# Reading an antibody interface with ComFB

The starting design is an antibody Fv that sits against a mostly helical surface of its target, the late competence development protein ComFB from Clostridium.

Target sequence: MYNVINYMEIWVNEYMDVLLERSGGCKCDNCKRDIFTLSLNNLKPCYVATPIGNIMARLESTKQQFETDIIVEITKAINKINSNPNH

Starting design: VH: QVQLVQSGAEVKKPGASVKVSCKASGYTFTSYAINWVRQATGQGLEWMGWINPYTERTGYAQKFQGRVTMTRNTSISTAYMELSSLRSEDTAVYYCARPVPPSHLFELAYWGQGTTVTVSS VL: QSVLTQPPSVSAAPGQKVTISCSGSSSKIFSDPLSWYQQLPGTAPKLLIYDSNKRPSGIPDRFSGSKSGTSATLGITGLQTGDEADYYCGTWELGDDYSLVFGGGTKLTVL

Backbone model:
């Protein structure tokens, strides 16, 4: 098993906290898991094996380039899960 | 200095299509979404959609689904909006706009000069 | 799409204060920060207020914004004839898709 990090998971988690707080959607663990999963399934992964200096700078630029897509997919996922919660 | 420079005015007949260009300079083109907003004479602002120039993903306002296509050419830092099946009510000024900062999608700080599209028989 | 409601016009004399309201009709609206735009005659809109109450660089402090519940307010003090313009509020609306909505606009006349 290779040590690989999908930075899209990290970014989705960061944005999800902010967007849930703004939207007033359900913050329970089940809803968060479902929102996280649905968002990731609609986003391109960003795999990194060696997170060192120059790669970390490129990751920040890449995060910015994906930002619109990430925010849009999380917002759509919040709306969908809040309409049909699994709890 | 961030600039968005749009193509010139267009006169079209009903049923035609129009393609407006928006050339960006002064920043990394692929790092920010481009939004398209139109305004009919004497009317308010109407959002049409966005494109992520990096991923090519788009989101269109429901009103324009099926008639609008937003594209880009990253090698010349240019975004495009094409509106098909034109009607007289599509007569408007069409703007491209870019948000700042990227985390606030609707904060459109940089606007093109506008492109007047006139649809008349 | 949901509607942001603004008064169609407001007026006041130079040196006075004016406020312009922006009201949401849906509980899904105003979940995101709100912005205000100034559009001088014959020009593109200009971002005036972002994040509900913050000013971009170059916008004087006589322009202010606030947001409470489903309502937002743009305040302009020390009115000048150059403030005569159309003013729009804008925010993102949560629906089937995430879309930008603008208010209908308010024409400010400085008399």
């Amino acid at each position: 098993m290779y040590n690989v990090i999908n930075y899209m998971e990290i970014w989705v988690n960061e944005y999800m906290d902010v967007l849930l707080e703004r939207s007033g959607g359900c913050k329970c663990d089940n809803c968060k898991r479902d929102i996280f999963t649905l968002s990731l399934n609609n986003l391109k992964p960003c795999y990194v094996a060696t997170p060192i200096g120059n790669i970390m700078a490129r990751l920040e630029s890449t995060k910015q380039q994906f930002e619109t897509d990430i925010i849009v997919e999380i917002t759509k996922a919040i709306n969908k899960i809040n309409s049909n919660p699994n709890h | 200095q961030v600039q968005l420079v749009q193509s010139g005015a267009e006169v079209k007949k009903p049923g035609a299509s129009v393609k407006v260009s928006c050339k960006a300079s002064g920043y990394t083109f692929t790092s920010y979404a481009i939004n398209w907003v139109r305004q009919a004479t004497g009317q308010g602002l109407e959002w049409m959609g966005w494109i992520n120039p990096y991923t090519e993903r788009t989101g269109y306002a429901q009103k324009f689904q099926g008639r609008v296509t937003m594209t880009r050419n990253t090698s010349i830092s240019t975004a495009y909006m094409e509106l098909s099946s034109l009607r007289s009510e599509d007569t408007a000024v069409y703007y491209c706009a870019r948000p700042v900062p990227p985390s606030h999608l609707f904060e459109l700080a940089y606007w093109g000069q506008g492109t007047t599209v006139t649809v008349s028989s | 799409q949901s509607v942001l409601t603004q008064p169609p016009s407001v007026s006041a004399a130079p040196g006075q204060k004016v406020t312009i309201s922006c009201s949401g009709s849906s509980s899904k609206i105003f979940s995101d920060p709100l912005s205000w735009y100034q559009q001088l005659p014959g020009t593109a809109p200009k971002l005036l207020i972002y994040d509900s109450n913050k000013r971009p660089s170059g916008i004087p402090d006589r322009f202010s914004g606030s947001k409470s519940g489903t309502s937002a307010t743009l305040g302009i003090t020390g009115l000048q004839t150059g403030d005569e313009a159309d003013y729009y509020c804008g925010t993102w609306e949560l629906g089937d898709d995430y879309s930008l909505v603008f208010g209908g606009g308010t024409k400010l006349t400085v008399l």

Residues are numbered sequentially along each chain, not by an antibody scheme. The first two heavy-chain binding loops lie along the target from Q64 to E73, and the third reaches target R22, T68 and I71. The light chain meets target R22, V72, T75 and N79.

Every structure and every effect on binding here is computed, not measured. Each candidate is made from the best design so far, the incumbent, and compared with it.

## The heavy-chain loops and the light-chain edge

Heavy-chain R57 forms a salt bridge with target E73, rests against D69 and hydrogen-bonds to the backbone of N42. Does R to L at position 57 weaken binding? Yes, the predicted loss is large, and the candidate has no reliable placement on the target. Leucine offers neither charge nor side-chain hydrogen bonds, which probably leaves this acidic patch without a suitable partner.

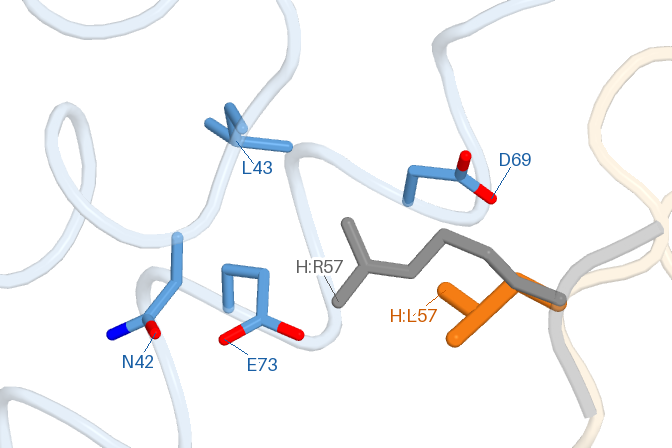
Heavy-chain R to L at position 57, with the old side chain gray, the new one orange and target N42, L43, D69 and E73 blue. Throughout, dashed lines are the polar contacts of just the one model drawn; a bond that most other predictions lack is treated as absent in the text.

Heavy-chain S31 touches target Q64, while light-chain L94 lies against target T75 and N79. How is binding affected by S to H at position 31 together with L to H at position 94? Positively, in the prediction, and this candidate becomes the incumbent. Heavy-chain H31 hydrogen-bonds to target S61 and contacts Q64 and Q65. Light-chain H94 keeps only target N79, and heavy-chain H104 loses its hydrogen bond to target R22. The longer reach at position 31 may help, but neither edit can take the credit alone.

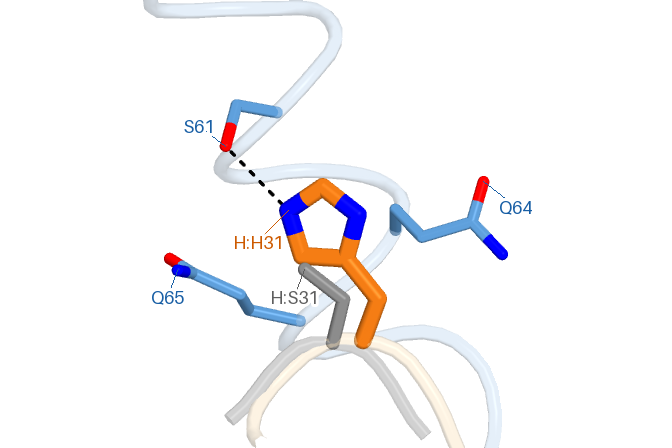
Heavy-chain S to H at position 31, beside target S61, Q64 and Q65.

Heavy-chain T55 nestles against target F66 and D69, hydrogen-bonding to the latter. Is binding preserved with T to H at position 55? No, it is predicted to fall sharply, and no dependable complex emerges. A ring may be too bulky to stand in for threonine's small hydroxyl-bearing side chain.

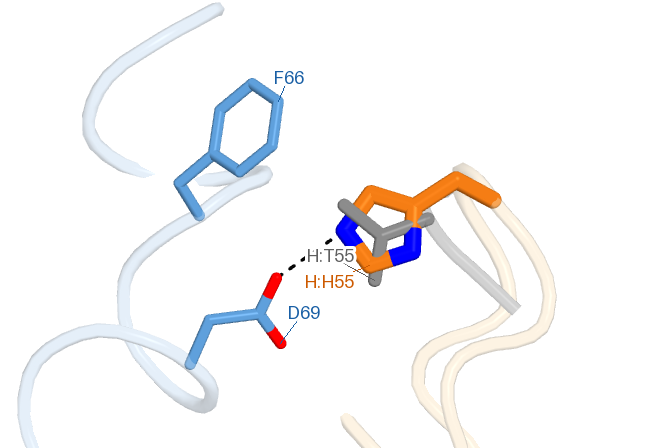
Heavy-chain T to H at position 55, beside target F66 and D69.

Heavy-chain T30 leans on target Q65 and hydrogen-bonds to it. True or false: with T to Q at position 30, the candidate binds less tightly than the incumbent. True, as computed. The glutamine only grazes target Q65. It is still polar, but is probably too long to place its amide where the hydroxyl sat.

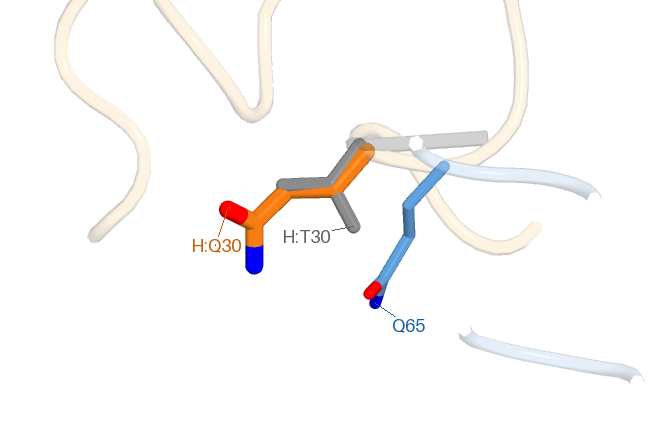
Heavy-chain T to Q at position 30, beside target Q65.

Heavy-chain H31 spans target S61, Q64 and Q65, and heavy-chain W50 covers target T68 and V72. Is H to Y at position 31, paired with W to T at position 50, likely to harm binding? Yes, severe harm is predicted, and the binder's placement becomes uncertain. Losing tryptophan's broad nonpolar face is a plausible cause, though the tyrosine could contribute too.

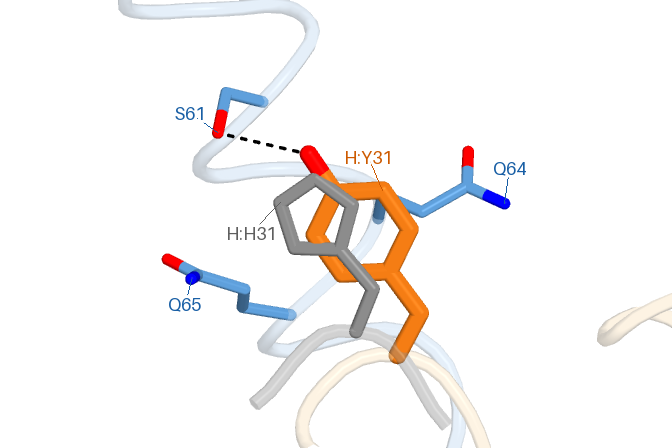
Heavy-chain H to Y at position 31, beside target S61, Q64 and Q65.

## The light-chain loops

Light-chain I29 makes no consistent contact with the target. What verdict would you give I to Y at position 29? Neutral: modelled binding is flat, and the incumbent stays. The tyrosine finds no regular partner either, which probably explains the result. Elsewhere, light-chain Y98 picks up a contact with target K76 without evident benefit.

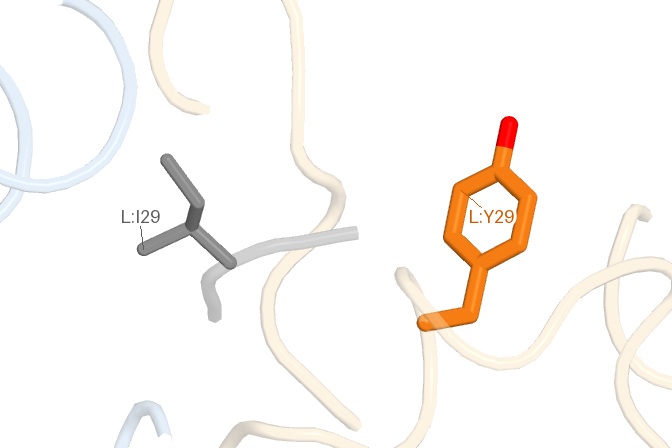
Light-chain I to Y at position 29, with the old binder laid onto the new pose and no target residue near enough to draw.

Light-chain H94 rests on target N79. Does H to D at position 94 weaken binding? Yes, it is predicted to. The aspartate hardly reaches target N79, and a short, charged side chain may prefer water to this surface.

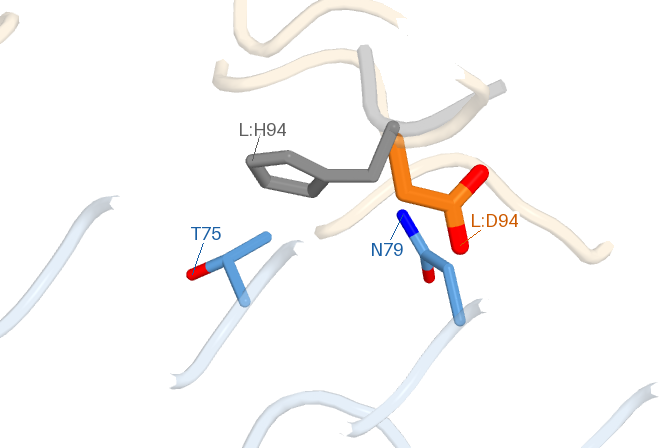
Light-chain H to D at position 94, beside target T75 and N79.

## The third heavy-chain loop and its neighbours

Heavy-chain H104 has no lasting target contact in the incumbent. How is binding affected by H to L at position 104? It isn't, really, according to the prediction, so the edit is not kept. The leucine only brushes target R22 and I71, while heavy-chain H31 gains a backbone hydrogen bond to target Q64. Position 104 seems too peripheral for this swap to matter.

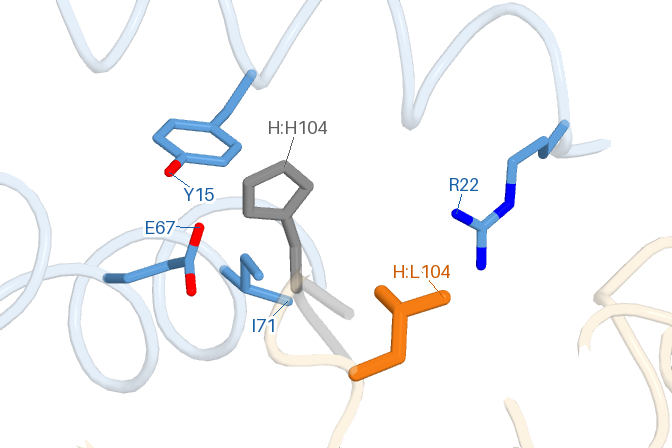
Heavy-chain H to L at position 104, with target Y15, R22, E67 and I71.

Next door, heavy-chain L105 sits against target I71. Is binding preserved with L to I at position 105? Preserved and improved, as modelled, and this candidate is the new incumbent. The isoleucine contacts both target T68 and I71. It is the same size as leucine but branches closer to the backbone, so the gain probably comes from shape.

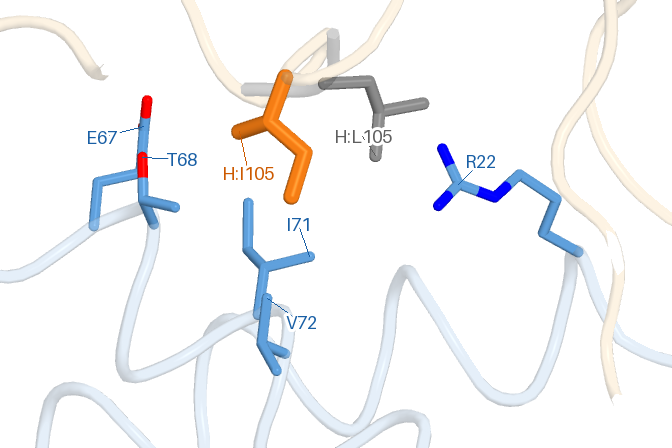
Heavy-chain L to I at position 105, with target R22, E67, T68, I71 and V72.

Heavy-chain Y54 lies across target Q65 and F66, and heavy-chain P102 just skims target E67. True or false: Y to L at position 54 with P to A at position 102 gives looser binding than the incumbent's. True, by a wide computed margin, with no trustworthy bound arrangement. Removing the aromatic ring may cost packing, and removing proline may loosen the loop, but the two effects cannot be separated.

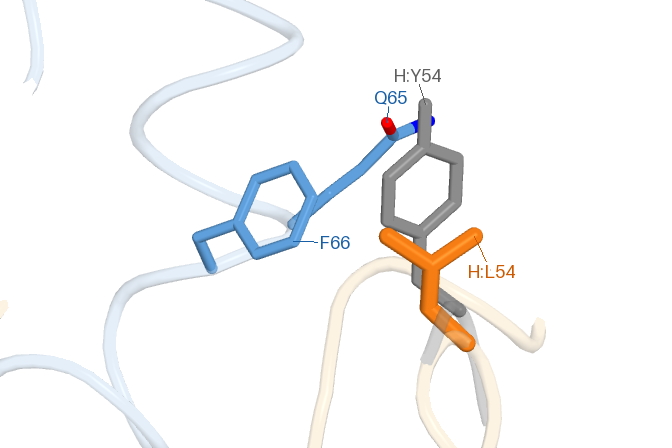
Heavy-chain Y to L at position 54, beside target Q65 and F66.

Heavy-chain S103 touches target Y15 and makes a backbone hydrogen bond to E67. Light-chain H94 is only just in contact with target N79 in this incumbent. Is S to N at position 103, along with H to L at position 94, likely to be harmful? No, the pair is predicted to be neutral, and neither edit is carried forward. The bond to target E67 survives, as a backbone bond can when the side chain changes. The contact with target Y15 goes, light-chain L94 grazes target T75 and N79, and light-chain W92 loses its contact with target T75. The lost contacts may be minor, or the edits may offset each other.

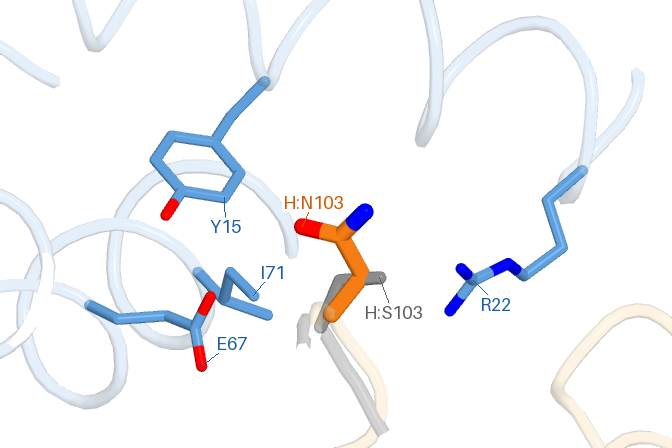
Heavy-chain S to N at position 103, with target Y15, R22, E67 and I71.

## Around target D69

Heavy-chain T55 still touches target F66 and hydrogen-bonds to D69. What verdict would you give T to I at position 55? Strongly unfavourable: predicted binding drops, and the complex is left unresolved. Isoleucine keeps threonine's branching but is larger and lacks the hydroxyl. Taken with the histidine result, this suggests that the site needs a small hydrogen-bonding side chain.

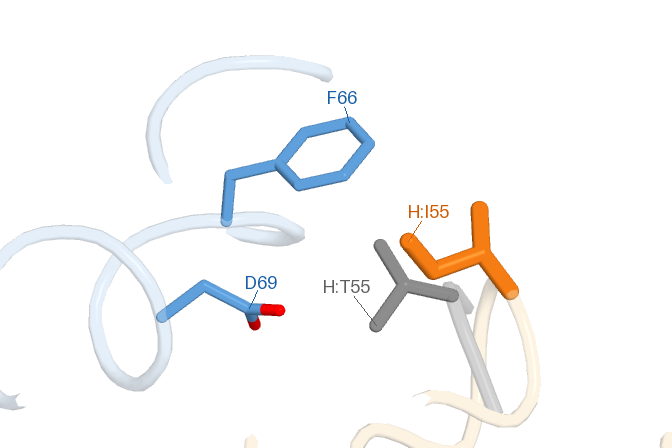
Heavy-chain T to I at position 55, beside target F66 and D69.

Heavy-chain N52 hydrogen-bonds to target D69 and the backbone of Q65, while heavy-chain I105 covers target T68 and I71. Does N to K at position 52, combined with I to K at position 105, weaken binding? Yes, greatly, in a prediction that yields no convincing placement. Lysine might seem a match for target D69, but it probably cannot reproduce asparagine's compact bonding geometry. The other lysine puts a charge against a largely nonpolar patch, so either edit could be responsible.

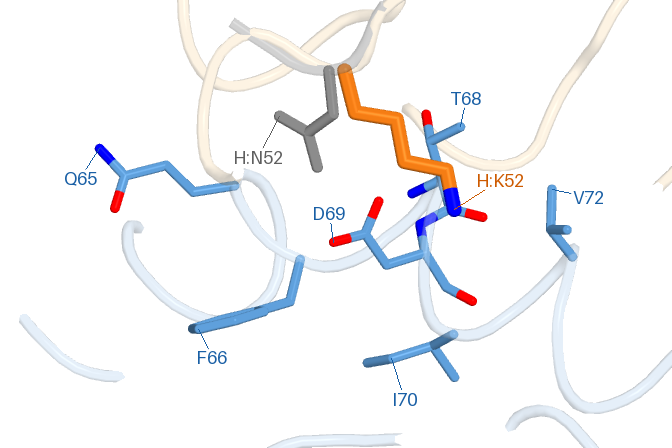
Heavy-chain N to K at position 52, with the candidate laid onto the earlier design's pose near target Q65, F66, T68, D69, I70 and V72.

## The flanks near target T75 and S61

Light-chain Y98 rests against target T75. How is binding affected by Y to F at position 98? Hardly at all, as computed, and the incumbent stands. Phenylalanine touches both target V72 and T75, and the tyrosine's hydroxyl appears dispensable.

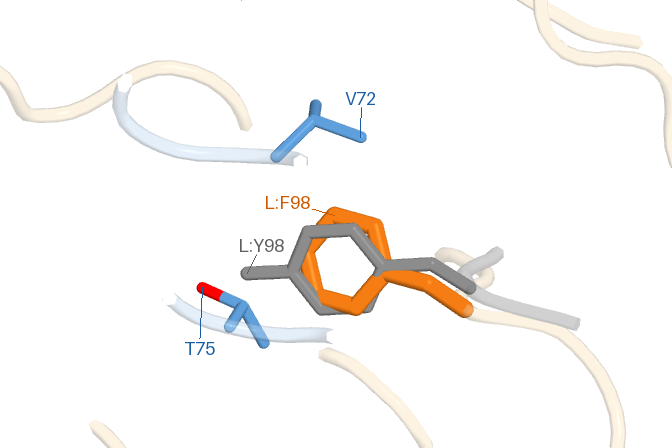
Light-chain Y to F at position 98, beside target V72 and T75.

Heavy-chain H31 hydrogen-bonds to target S61 and contacts Q64 and Q65. Is binding preserved with H to S at position 31, which restores the starting residue? Yes, predicted binding is essentially preserved, and the incumbent keeps its histidine. Serine makes only a backbone hydrogen bond to target Q64. Histidine's extra contacts therefore seem to add little here, a caution against crediting them for the earlier paired gain.

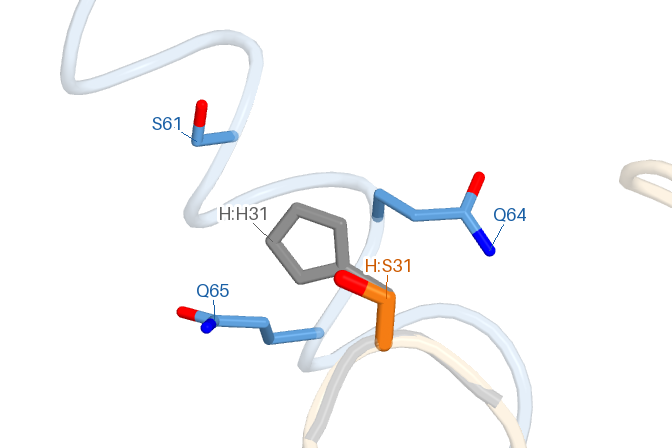
Heavy-chain H to S at position 31, beside target S61, Q64 and Q65.

Light-chain Y98 remains against target T75. True or false: with Y to L at position 98, the candidate binds less tightly than the incumbent. False: it is predicted to bind more tightly, and it takes over. Leucine contacts target V72 and T75. So does phenylalanine, so the contacts alone do not explain the gain. A smaller, branched side chain may simply fit the helix better than a flat ring.

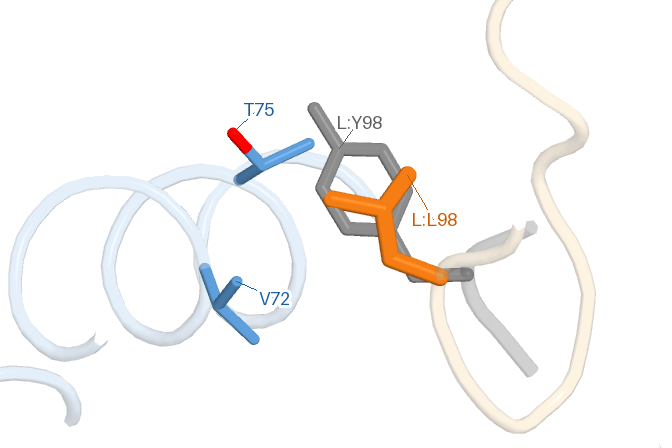
Light-chain Y to L at position 98, beside target V72 and T75.

## The whole interface

That last candidate is the best overall, with a confidently modelled interface and far better predicted binding than the start. Its heavy chain carries S to H at position 31 and L to I at position 105. Its light chain carries L to H at position 94 and Y to L at position 98.

Final design: VH: QVQLVQSGAEVKKPGASVKVSCKASGYTFTHYAINWVRQATGQGLEWMGWINPYTERTGYAQKFQGRVTMTRNTSISTAYMELSSLRSEDTAVYYCARPVPPSHIFELAYWGQGTTVTVSS VL: QSVLTQPPSVSAAPGQKVTISCSGSSSKIFSDPLSWYQQLPGTAPKLLIYDSNKRPSGIPDRFSGSKSGTSATLGITGLQTGDEADYYCGTWEHGDDLSLVFGGGTKLTVL

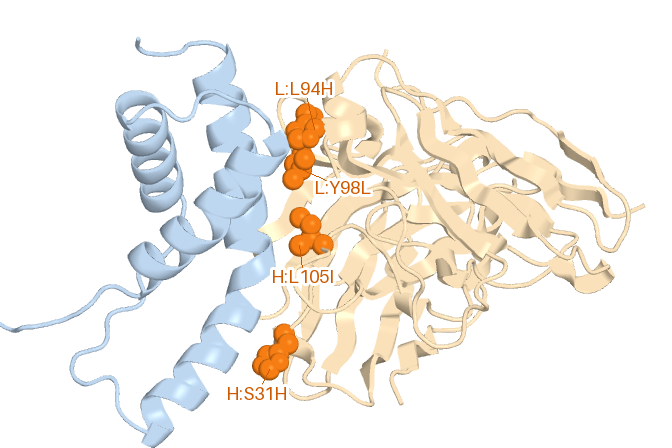
The whole final complex, with the target pale blue, the binder pale orange and the side chains that differ from the start as orange spheres.

The predictions favor a binder that meets target Q65, D69 and E73 with well-placed polar groups. On the heavy chain, that means small hydroxyl-bearing residues at positions 30 and 55 and an arginine at 57, which forms salt bridges with both acidic residues in the final design. Heavy-chain N52 and the aromatic W50 and Y54 also look worth keeping, though each is changed only alongside another edit.

Along target T68, I71, V72 and T75, the predictions favor branched nonpolar side chains: isoleucine at heavy-chain position 105 and leucine at light-chain position 98. There is some freedom at heavy-chain position 31, between serine and histidine, and at heavy-chain position 104 and light-chain position 29.

The choices to avoid, as modelled, are an aspartate facing target N79, a longer side chain at heavy-chain position 30, and bulky or nonpolar replacements for the residues that bond to target D69 and E73.